# Mutating a nanobody against a Thermococcus DUF835 protein

The target was a DUF835 domain-containing protein from Thermococcus.

Target sequence: MPALKEIAELDSGVVLITGDAKRLVRMYLTEWSRRGKTILIEYIPFQIDGEVYIGSPYEGTSFDAYRIVNPLSRSKAEREKLHRWLARNRDKLILLYEGKYVKDSITRYAIRELIDYLIAYKRETVGFERIDVMRFEDGKIVESRTYVRRR

Starting nanobody, numbered sequentially along its chain: QVQLVESGGGLVQAGDSLRVSCAGSGFISSMKNMGWFRQAPGKEREFVASISDGGSTNYADSVRGRFTISRDNAESMMYLQMNSLKPEDTAVYYCAAIPFPIPDPSDDWFYNYWGQGTQVTVSS

Structure prediction before any mutation:
């Protein structure tokens, strides 16, 4: 899947992953760590090899890469704080992971101005999975790739 | 570049029918998905209906069986026929379009192009 490989090779950019996609999240964090990136894990630890830190992205030392969770489903105050931080950190390597369906369209619309890629994972019927990889420029989708495969 | 303009909104009585239209200034046939969304005062924008370039349609449960979406690529038009209108259908209706496949045509954040909206008011 060429579009997924392109994202694994990024040095900077904001990647939002949605759906039941913990395997993709682990794959990217593992690959970025293998490439020598120092990684801050917000709140819930992932088991990956390499130099990994757990804490708040808003405090202390800068890192090469970040994993941030629930960017859409956190409280309004926390979303606004995150959006301000993302606007100032667009040049970093940031993985945003949202495993829950989020109904609020205003929240989803606001973040599209702040991301470079969206990976949407969806379980299809009959043991298939769908992965949509979308690239954004200035809040608009400018490229889209769809992969359908058996799980 | 595509510009979308809605028309056909107005004030009607409950039970009436109304047809709203979406005119595209560009090559609308290249749009992989088009849709109608609506927003009532003080509420979030919500999905109404979508139609793919292949003619596949989706509807919100609240309008299924009453509303019909269609598109005419030759005339660069998309339509929403609204029958059996209810006061709760009162909203500004927006058309939207995207020239790429998207994971969920009912999610407004996947659409690139939007009209400015047309007001539909249904009195009791």
């Amino acid at each position: 899947m060429p579009a997924l490989k392109e994202i694994a090779e990024l040095d900077s950019g904001v990647v939002l992953i949605t759906g039941d996609a913990k395997r993709l999240v682990r794959m990217y964090l593992t690959e970025w760590s293998r490439r020598g990136k120092t990684i801050l894990i917000e709140y819930i630890p992932f088991q990956i090899d390499g130099e990994v830190y757990i804490g708040s992205p808003y405090e202390g030392t800068s890192f090469d890469a970040y994993r941030i969770v629930n960017p859409l489903s956190r409280s309004k105050a926390e979303r606004e704080k995150l959006h301000r931080w993302l606007a100032r950190n667009r040049d970093k390597l940031i993985l945003l992971y949202e495993g829950k369906y989020v109904k609020d369209s205003i929240t989803r619309y606001a973040i599209r101005e702040l991301i470079d890629y969206l990976i949407a994972y969806k379980r299809e019927t009959v043991g298939f999975e769908r992965i949509d990889v979308m690239r954004f420029e200035d809040g608009k989708i400018v490229e889209s790739r769809t992969y359908v495969r058996r799980r | 570049q595509v510009q979308l303009v809605e028309s056909g909104g107005g004030l009607v009585q409950a039970g009436d029918s109304l047809r709203v239209s979406c005119a595209g200034s560009g090559f609308i046939s290249s749009m992989k998905n088009m849709g109608w969304f609506r927003q009532a005062p003080g509420k979030e924008r919500e999905f109404v209906a979508s139609i793919s370039d292949g003619g596949s349609t989706n509807y919100a449960d609240s309008v299924r069986g009453r509303f019909t979406i269609s598109r005419d690529n030759a005339e660069s038009m998309m339509y929403l026929q609204m029958n059996s209108l209810k006061p709760e259908d009162t909203a500004v209706y927006y058309c939207a379009a995207i020239p790429f496949p998207i994971p969920d045509p009912s999610d407004d954040w996947f659409y690139n192009y939007w009209g400015q909206g047309t007001q539909v008011t249904v009195s009791s």

Every structure and every mutation's effect described here came from prediction, and none was measured.

## D108M

The first mutant, D108M in the binder's CDR3 loop, was computed to be favorable. The aspartate had formed a salt bridge with target R108, whereas methionine lay against target S105 and Y109. A flexible, nonpolar side chain beside the tyrosine ring was apparently worth more than the charge pair. This mutant became the parent sequence.

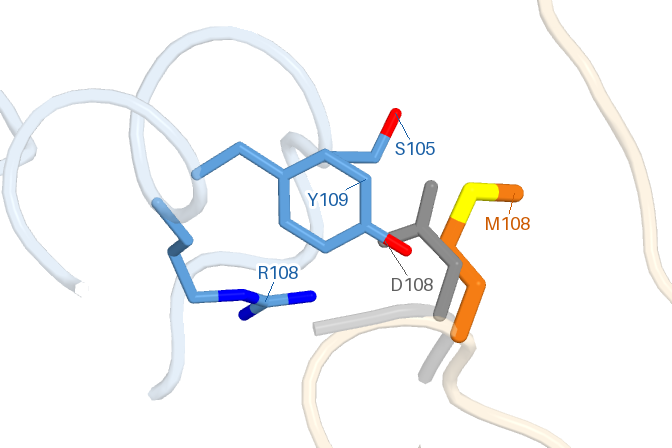
D108M near target S105, R108 and Y109, with the old side chain gray, the new one orange and target residues blue. These views use one predicted model apiece and draw its polar contacts as dashes; the discussion ignores those that don't recur across predictions.

## N112V

For N112V, also in CDR3, the predicted effect was strongly negative. The asparagine had rested against target K140 and I141, hydrogen bonding to target R112, K140 and the backbone of I141. Valine has no amide to donate or accept such bonds, which may explain why the mutant could not be placed reliably on the target. The parent sequence stayed.

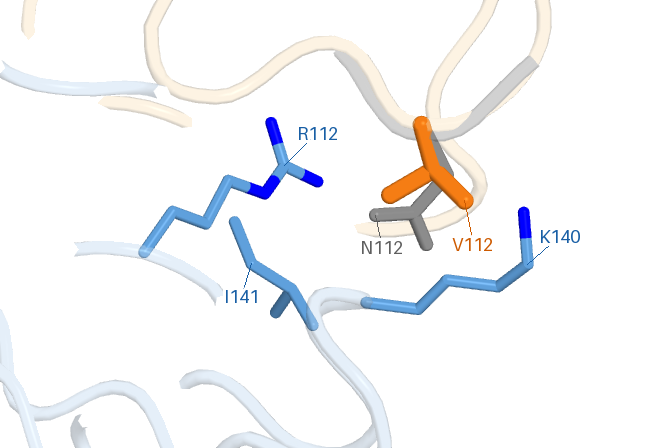
N112V on the parent's pose, with target R112, K140 and I141.

## I98T + F100N + D107G + Y111R

These CDR3 mutations together were computed to be highly unfavorable and were dropped. Binder I98 had touched target I141, and F100 had covered the target strand from I141 to S144. Binder D107 had bonded to target Y101 and R108, and Y111, through its backbone, to target R112. No dependable pose remained. Putting polar residues over the strand was a plausible cause, but no mutation was isolated.

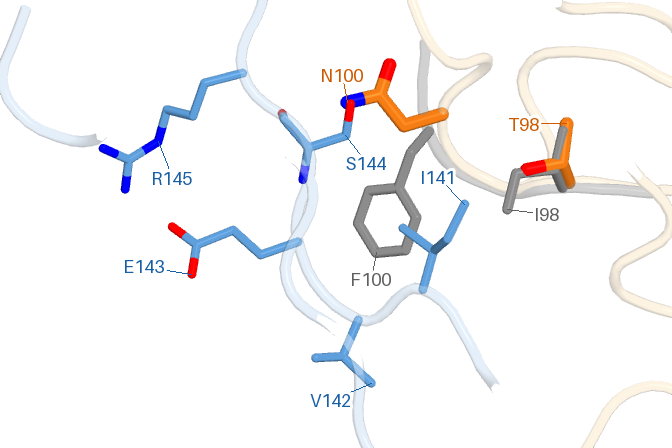
F100N and I98T on the parent's pose, beside target I141 through R145.

## P101T + S106N + D107Q + Y111H

The predicted effect of this CDR3 set was positive. Binder T101 and H111 kept their predecessors' backbone hydrogen bonds to target S144 and R112, and position 106 still made no lasting contact. Binder Q107 gave up the bonds to target Y101 and R108 and lay against target D104, where a neutral amide may be more comfortable than another acid.

Nearby, binder M108 and W109 gained backbone hydrogen bonds to target D104, while W109 lost touch with target R108. The loop seemed to have resettled, though no single mutation could be credited. All four entered the parent sequence.

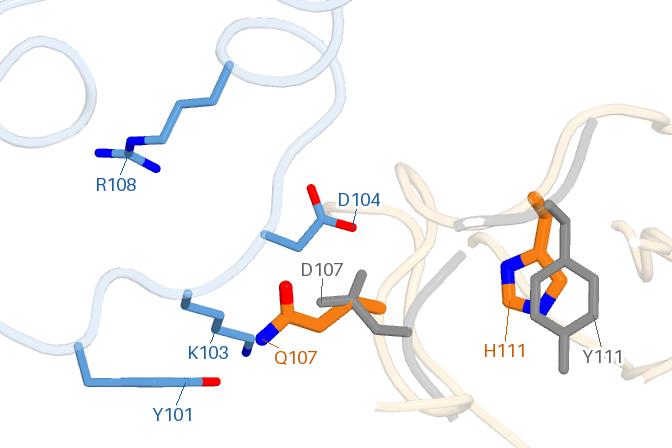
D107Q and Y111H, with target Y101, K103, D104 and R108.

## I98A + F100Y + I102H + F110Y

This CDR3 combination was computed to be very unfavorable, and it was not kept. In the parent sequence, I98 and F100 met target I141, I102 made a backbone hydrogen bond to target R130, and F110 sat against target L118 and M134. The mutant's placement was uncertain. Lost bulk or added polarity on these largely nonpolar surfaces could have been responsible.

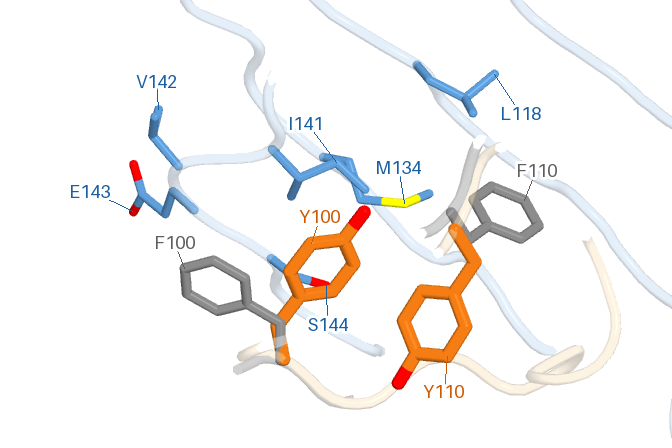
F100Y and F110Y on the parent's pose, with target L118, M134 and I141 through S144.

## P103R

On its own, P103R in CDR3 had a large negative predicted effect. The proline had nestled against target A120, D132 and M134. Arginine might have been expected to pair with that aspartate, yet no convincing complex emerged. The site probably suited a compact residue that also restrained the loop, and proline was retained.

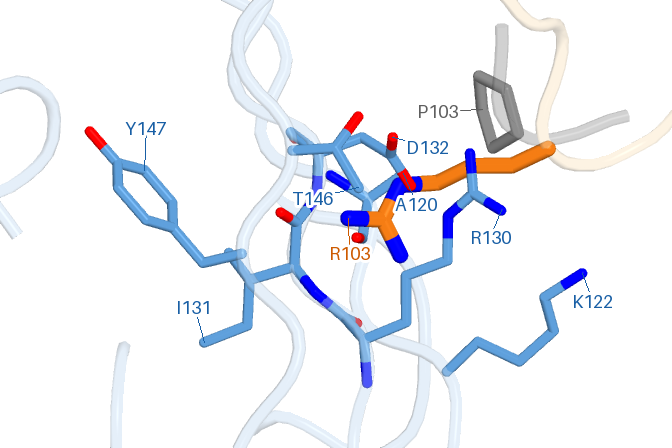
P103R on the parent's pose, with target residues including A120, K122, R130 and D132.

## N112H

N112H was computed to be sharply unfavorable, leaving the parent sequence unchanged. Histidine can form hydrogen bonds, but this mutant found no trustworthy pose. Its larger ring presumably could not reproduce the geometry of the asparagine's bonds to target R112 and the I141 backbone.

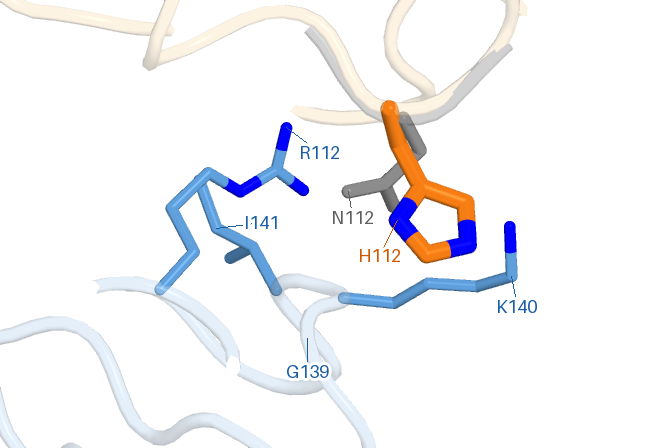
N112H on the parent's pose, with target R112, G139, K140 and I141.

## F100N + N112M

For this pair, the predicted effect was heavily negative. It removed both the ring over target I141 through S144 and the amide beside target K140 and I141, and the binding position became unclear. Either loss might have sufficed, and neither mutation was carried forward.

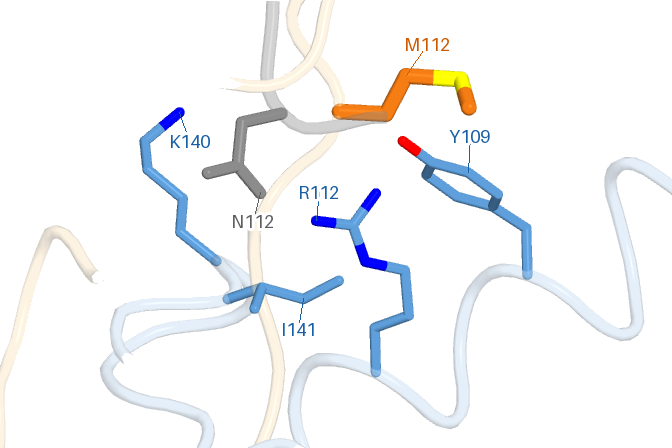
N112M on the parent's pose, with target Y109, R112, K140 and I141.

## M108D + W109F

These CDR3 neighbors were computed to be very unfavorable together and were discarded. Binder M108 had touched target D104, S105, I106 and Y109, while binder W109 had reached target L16, Y109, I111 and L118. The mutant had no reliable pose. Restoring aspartate undid an earlier gain and put an acid near target D104, but the phenylalanine's share of the loss was unknown.

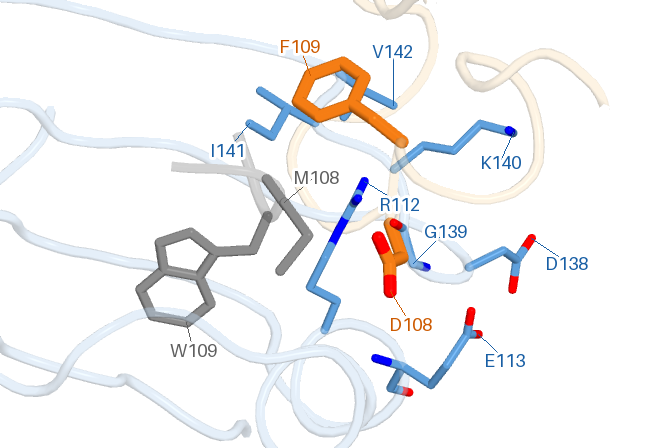
W109F and M108D on the parent's pose, with target R112, E113 and D138 through V142.

## N112I

A strongly negative effect was predicted for N112I, so asparagine stayed. Isoleucine might have seemed a good partner for target I141, but the model could not settle on a complex. As with valine, nonpolar contact apparently could not replace the amide's hydrogen bonds.

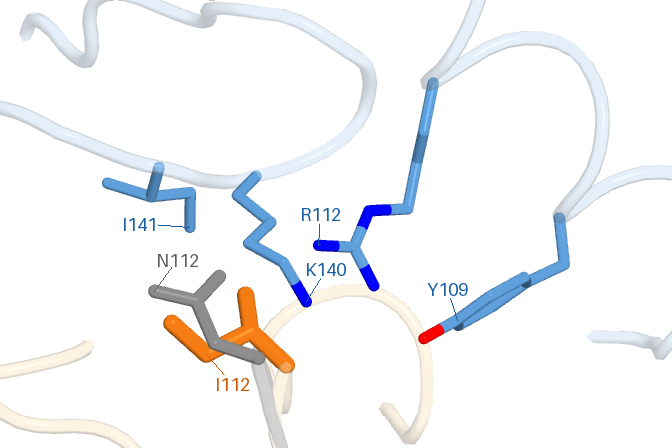
N112I on the parent's pose, with target Y109, R112, K140 and I141.

## T101N + M108F + W109Y + F110I

This CDR3 mutant was computed to be highly unfavorable and was set aside. It changed the residue bonded to target S144, along with the nonpolar run that stretched from target D104 and Y109 to L118 and M134. The new side chains may have fitted that surface poorly, but without a credible pose the contacts could not identify a cause.

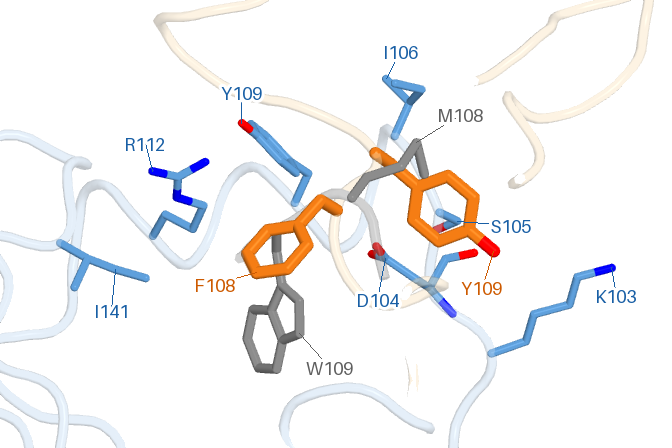
W109Y and M108F on the parent's pose, with target K103 through I106, Y109, R112 and I141.

## F110V

The predicted effect of F110V alone was large and negative. The phenylalanine had lain against target L118 and M134, and with valine the complex was no longer well defined. Both side chains are nonpolar, so the ring's reach and broad face probably mattered. The parent sequence kept F110.

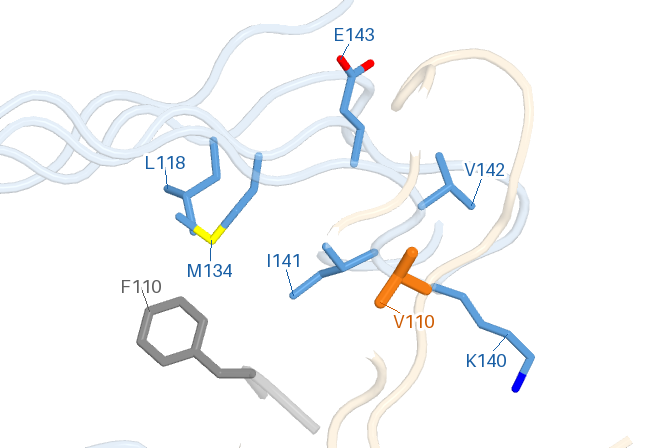
F110V on the parent's pose, with target L118, M134 and K140 through E143.

## W109N

W109N was computed to be strongly unfavorable and was not adopted. The asparagine kept the backbone hydrogen bond to target R112, but traded contacts with target L16, Y109, I111 and L118 for I106 and T107, and lost the bond to target D104. Binder M108 also left target S105 and Y109, and binder H111 lost its bond to target R112.

A new salt bridge from binder framework residue E44 to target R108, and a hydrogen bond from binder Q107 to target Y101, did not compensate. A small polar side chain seemed ill suited to the hydrophobic patch around target L118.

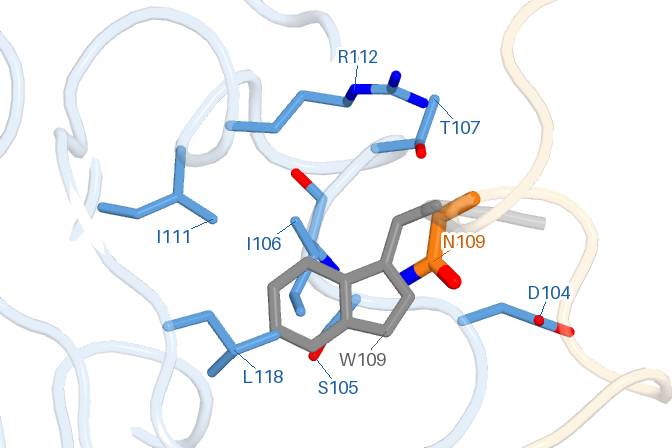
W109N, with target D104 through T107, I111, R112 and L118.

## F100W + P103I

For these two mutations, the predicted effect was severely negative, and the parent sequence stood. Both enlarged a nonpolar side chain, one over target I141 through S144 and the other against target A120, D132 and M134. Crowding or the loss of proline's rigidity might explain why no clear pose was found.

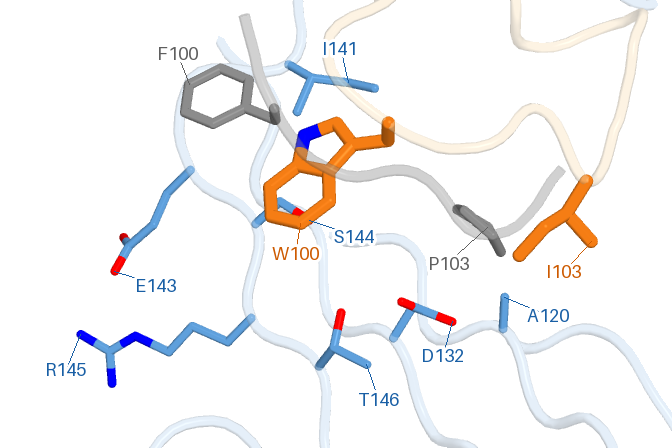
F100W and P103I on the parent's pose, with target A120, D132, I141 and E143 through T146.

## I28F + W109I

This pair was computed to be favorable and became the new parent sequence. Position 28, in CDR1, had no persistent target contact before or after. Binder I109 touched target R112 and L118 and kept the backbone hydrogen bond to R112. The tryptophan's other contacts disappeared, as did the backbone bond from binder N112 to target K140.

The contacts alone did not explain the gain, and neither mutation was tested separately. Set beside W109N, the result suggested that position 109 needed nonpolar character more than a large ring.

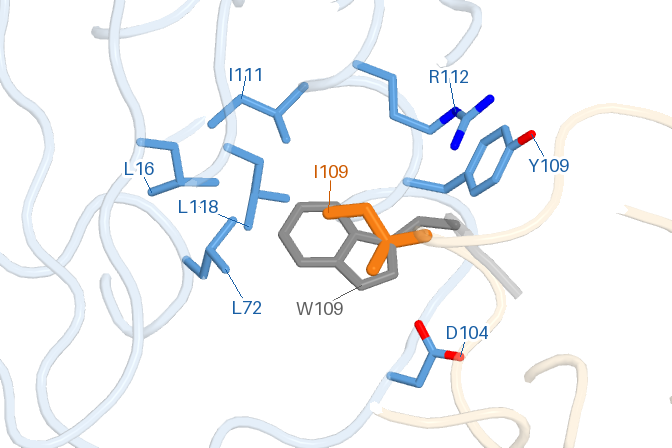
W109I, with target L16, L72, D104, Y109, I111, R112 and L118.

## F100M + I109L

The predicted effect of this pair was essentially neutral, so the parent sequence was retained. Methionine covered target I141 through S144 as phenylalanine had, and leucine preserved the contacts with target R112 and L118. Binder E44 lost touch with target S105, and binder M108 with target Y109. Nonpolar side chains of comparable size appeared to be tolerated at both positions.

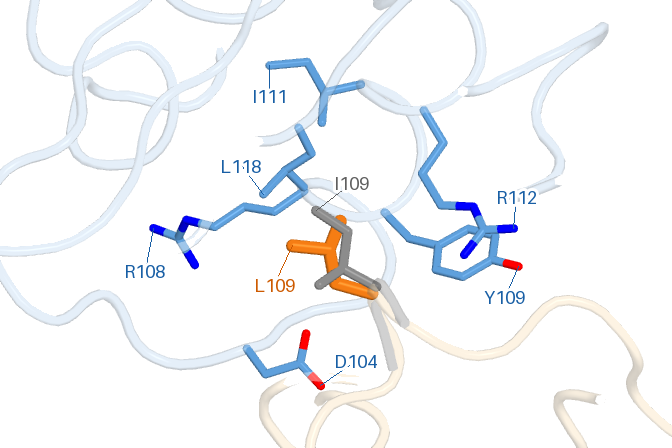
I109L, with target D104, R108, Y109, I111, R112 and L118.

## The resulting design

The best design carried I28F + P101T + S106N + D107Q + D108M + W109I + Y111H. It was computed to be far more favorable than the starting nanobody, and its interface was predicted with confidence.

Final sequence: QVQLVESGGGLVQAGDSLRVSCAGSGFFSSMKNMGWFRQAPGKEREFVASISDGGSTNYADSVRGRFTISRDNAESMMYLQMNSLKPEDTAVYYCAAIPFTIPDPNQMIFHNYWGQGTQVTVSS

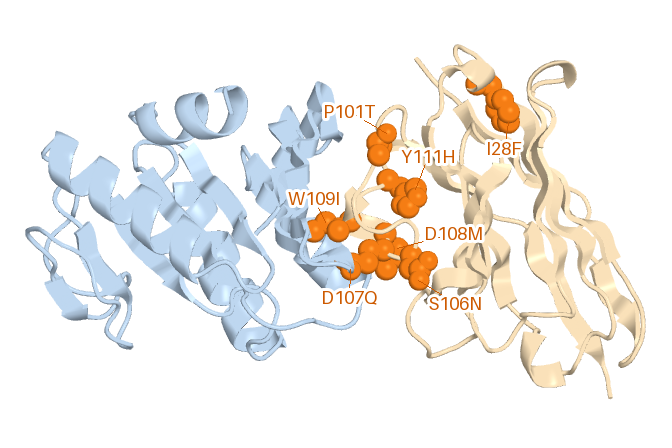
The whole final complex, with the target pale blue, the binder pale orange and side chains that differ from the start as orange spheres.

## What the predictions favored

The modelled interface relied mainly on CDR3. Single mutations supported asparagine at binder 112 for hydrogen bonding beside target R112 and I141, phenylalanine at 110 against target L118 and M134, and proline at 103 against target A120, D132 and M134. At binder 108, methionine beside target Y109 was preferred to a salt-bridging aspartate.

The predictions also favored a nonpolar residue at binder 109, such as isoleucine or leucine, against target L118. With less certainty, they favored phenylalanine or methionine at 100 along the target's I141 to S144 strand, with isoleucine at 98 beside it. Backbone hydrogen bonds from binder 101, 102, 103, 108, 109 and 111 further held the loop, and at 101 and 111 these survived a change of side chain.

The changes to avoid, by these predictions, were replacing the amide at binder 112, shrinking the ring at 110, putting a long charged residue at 103, and placing a small polar one at 109.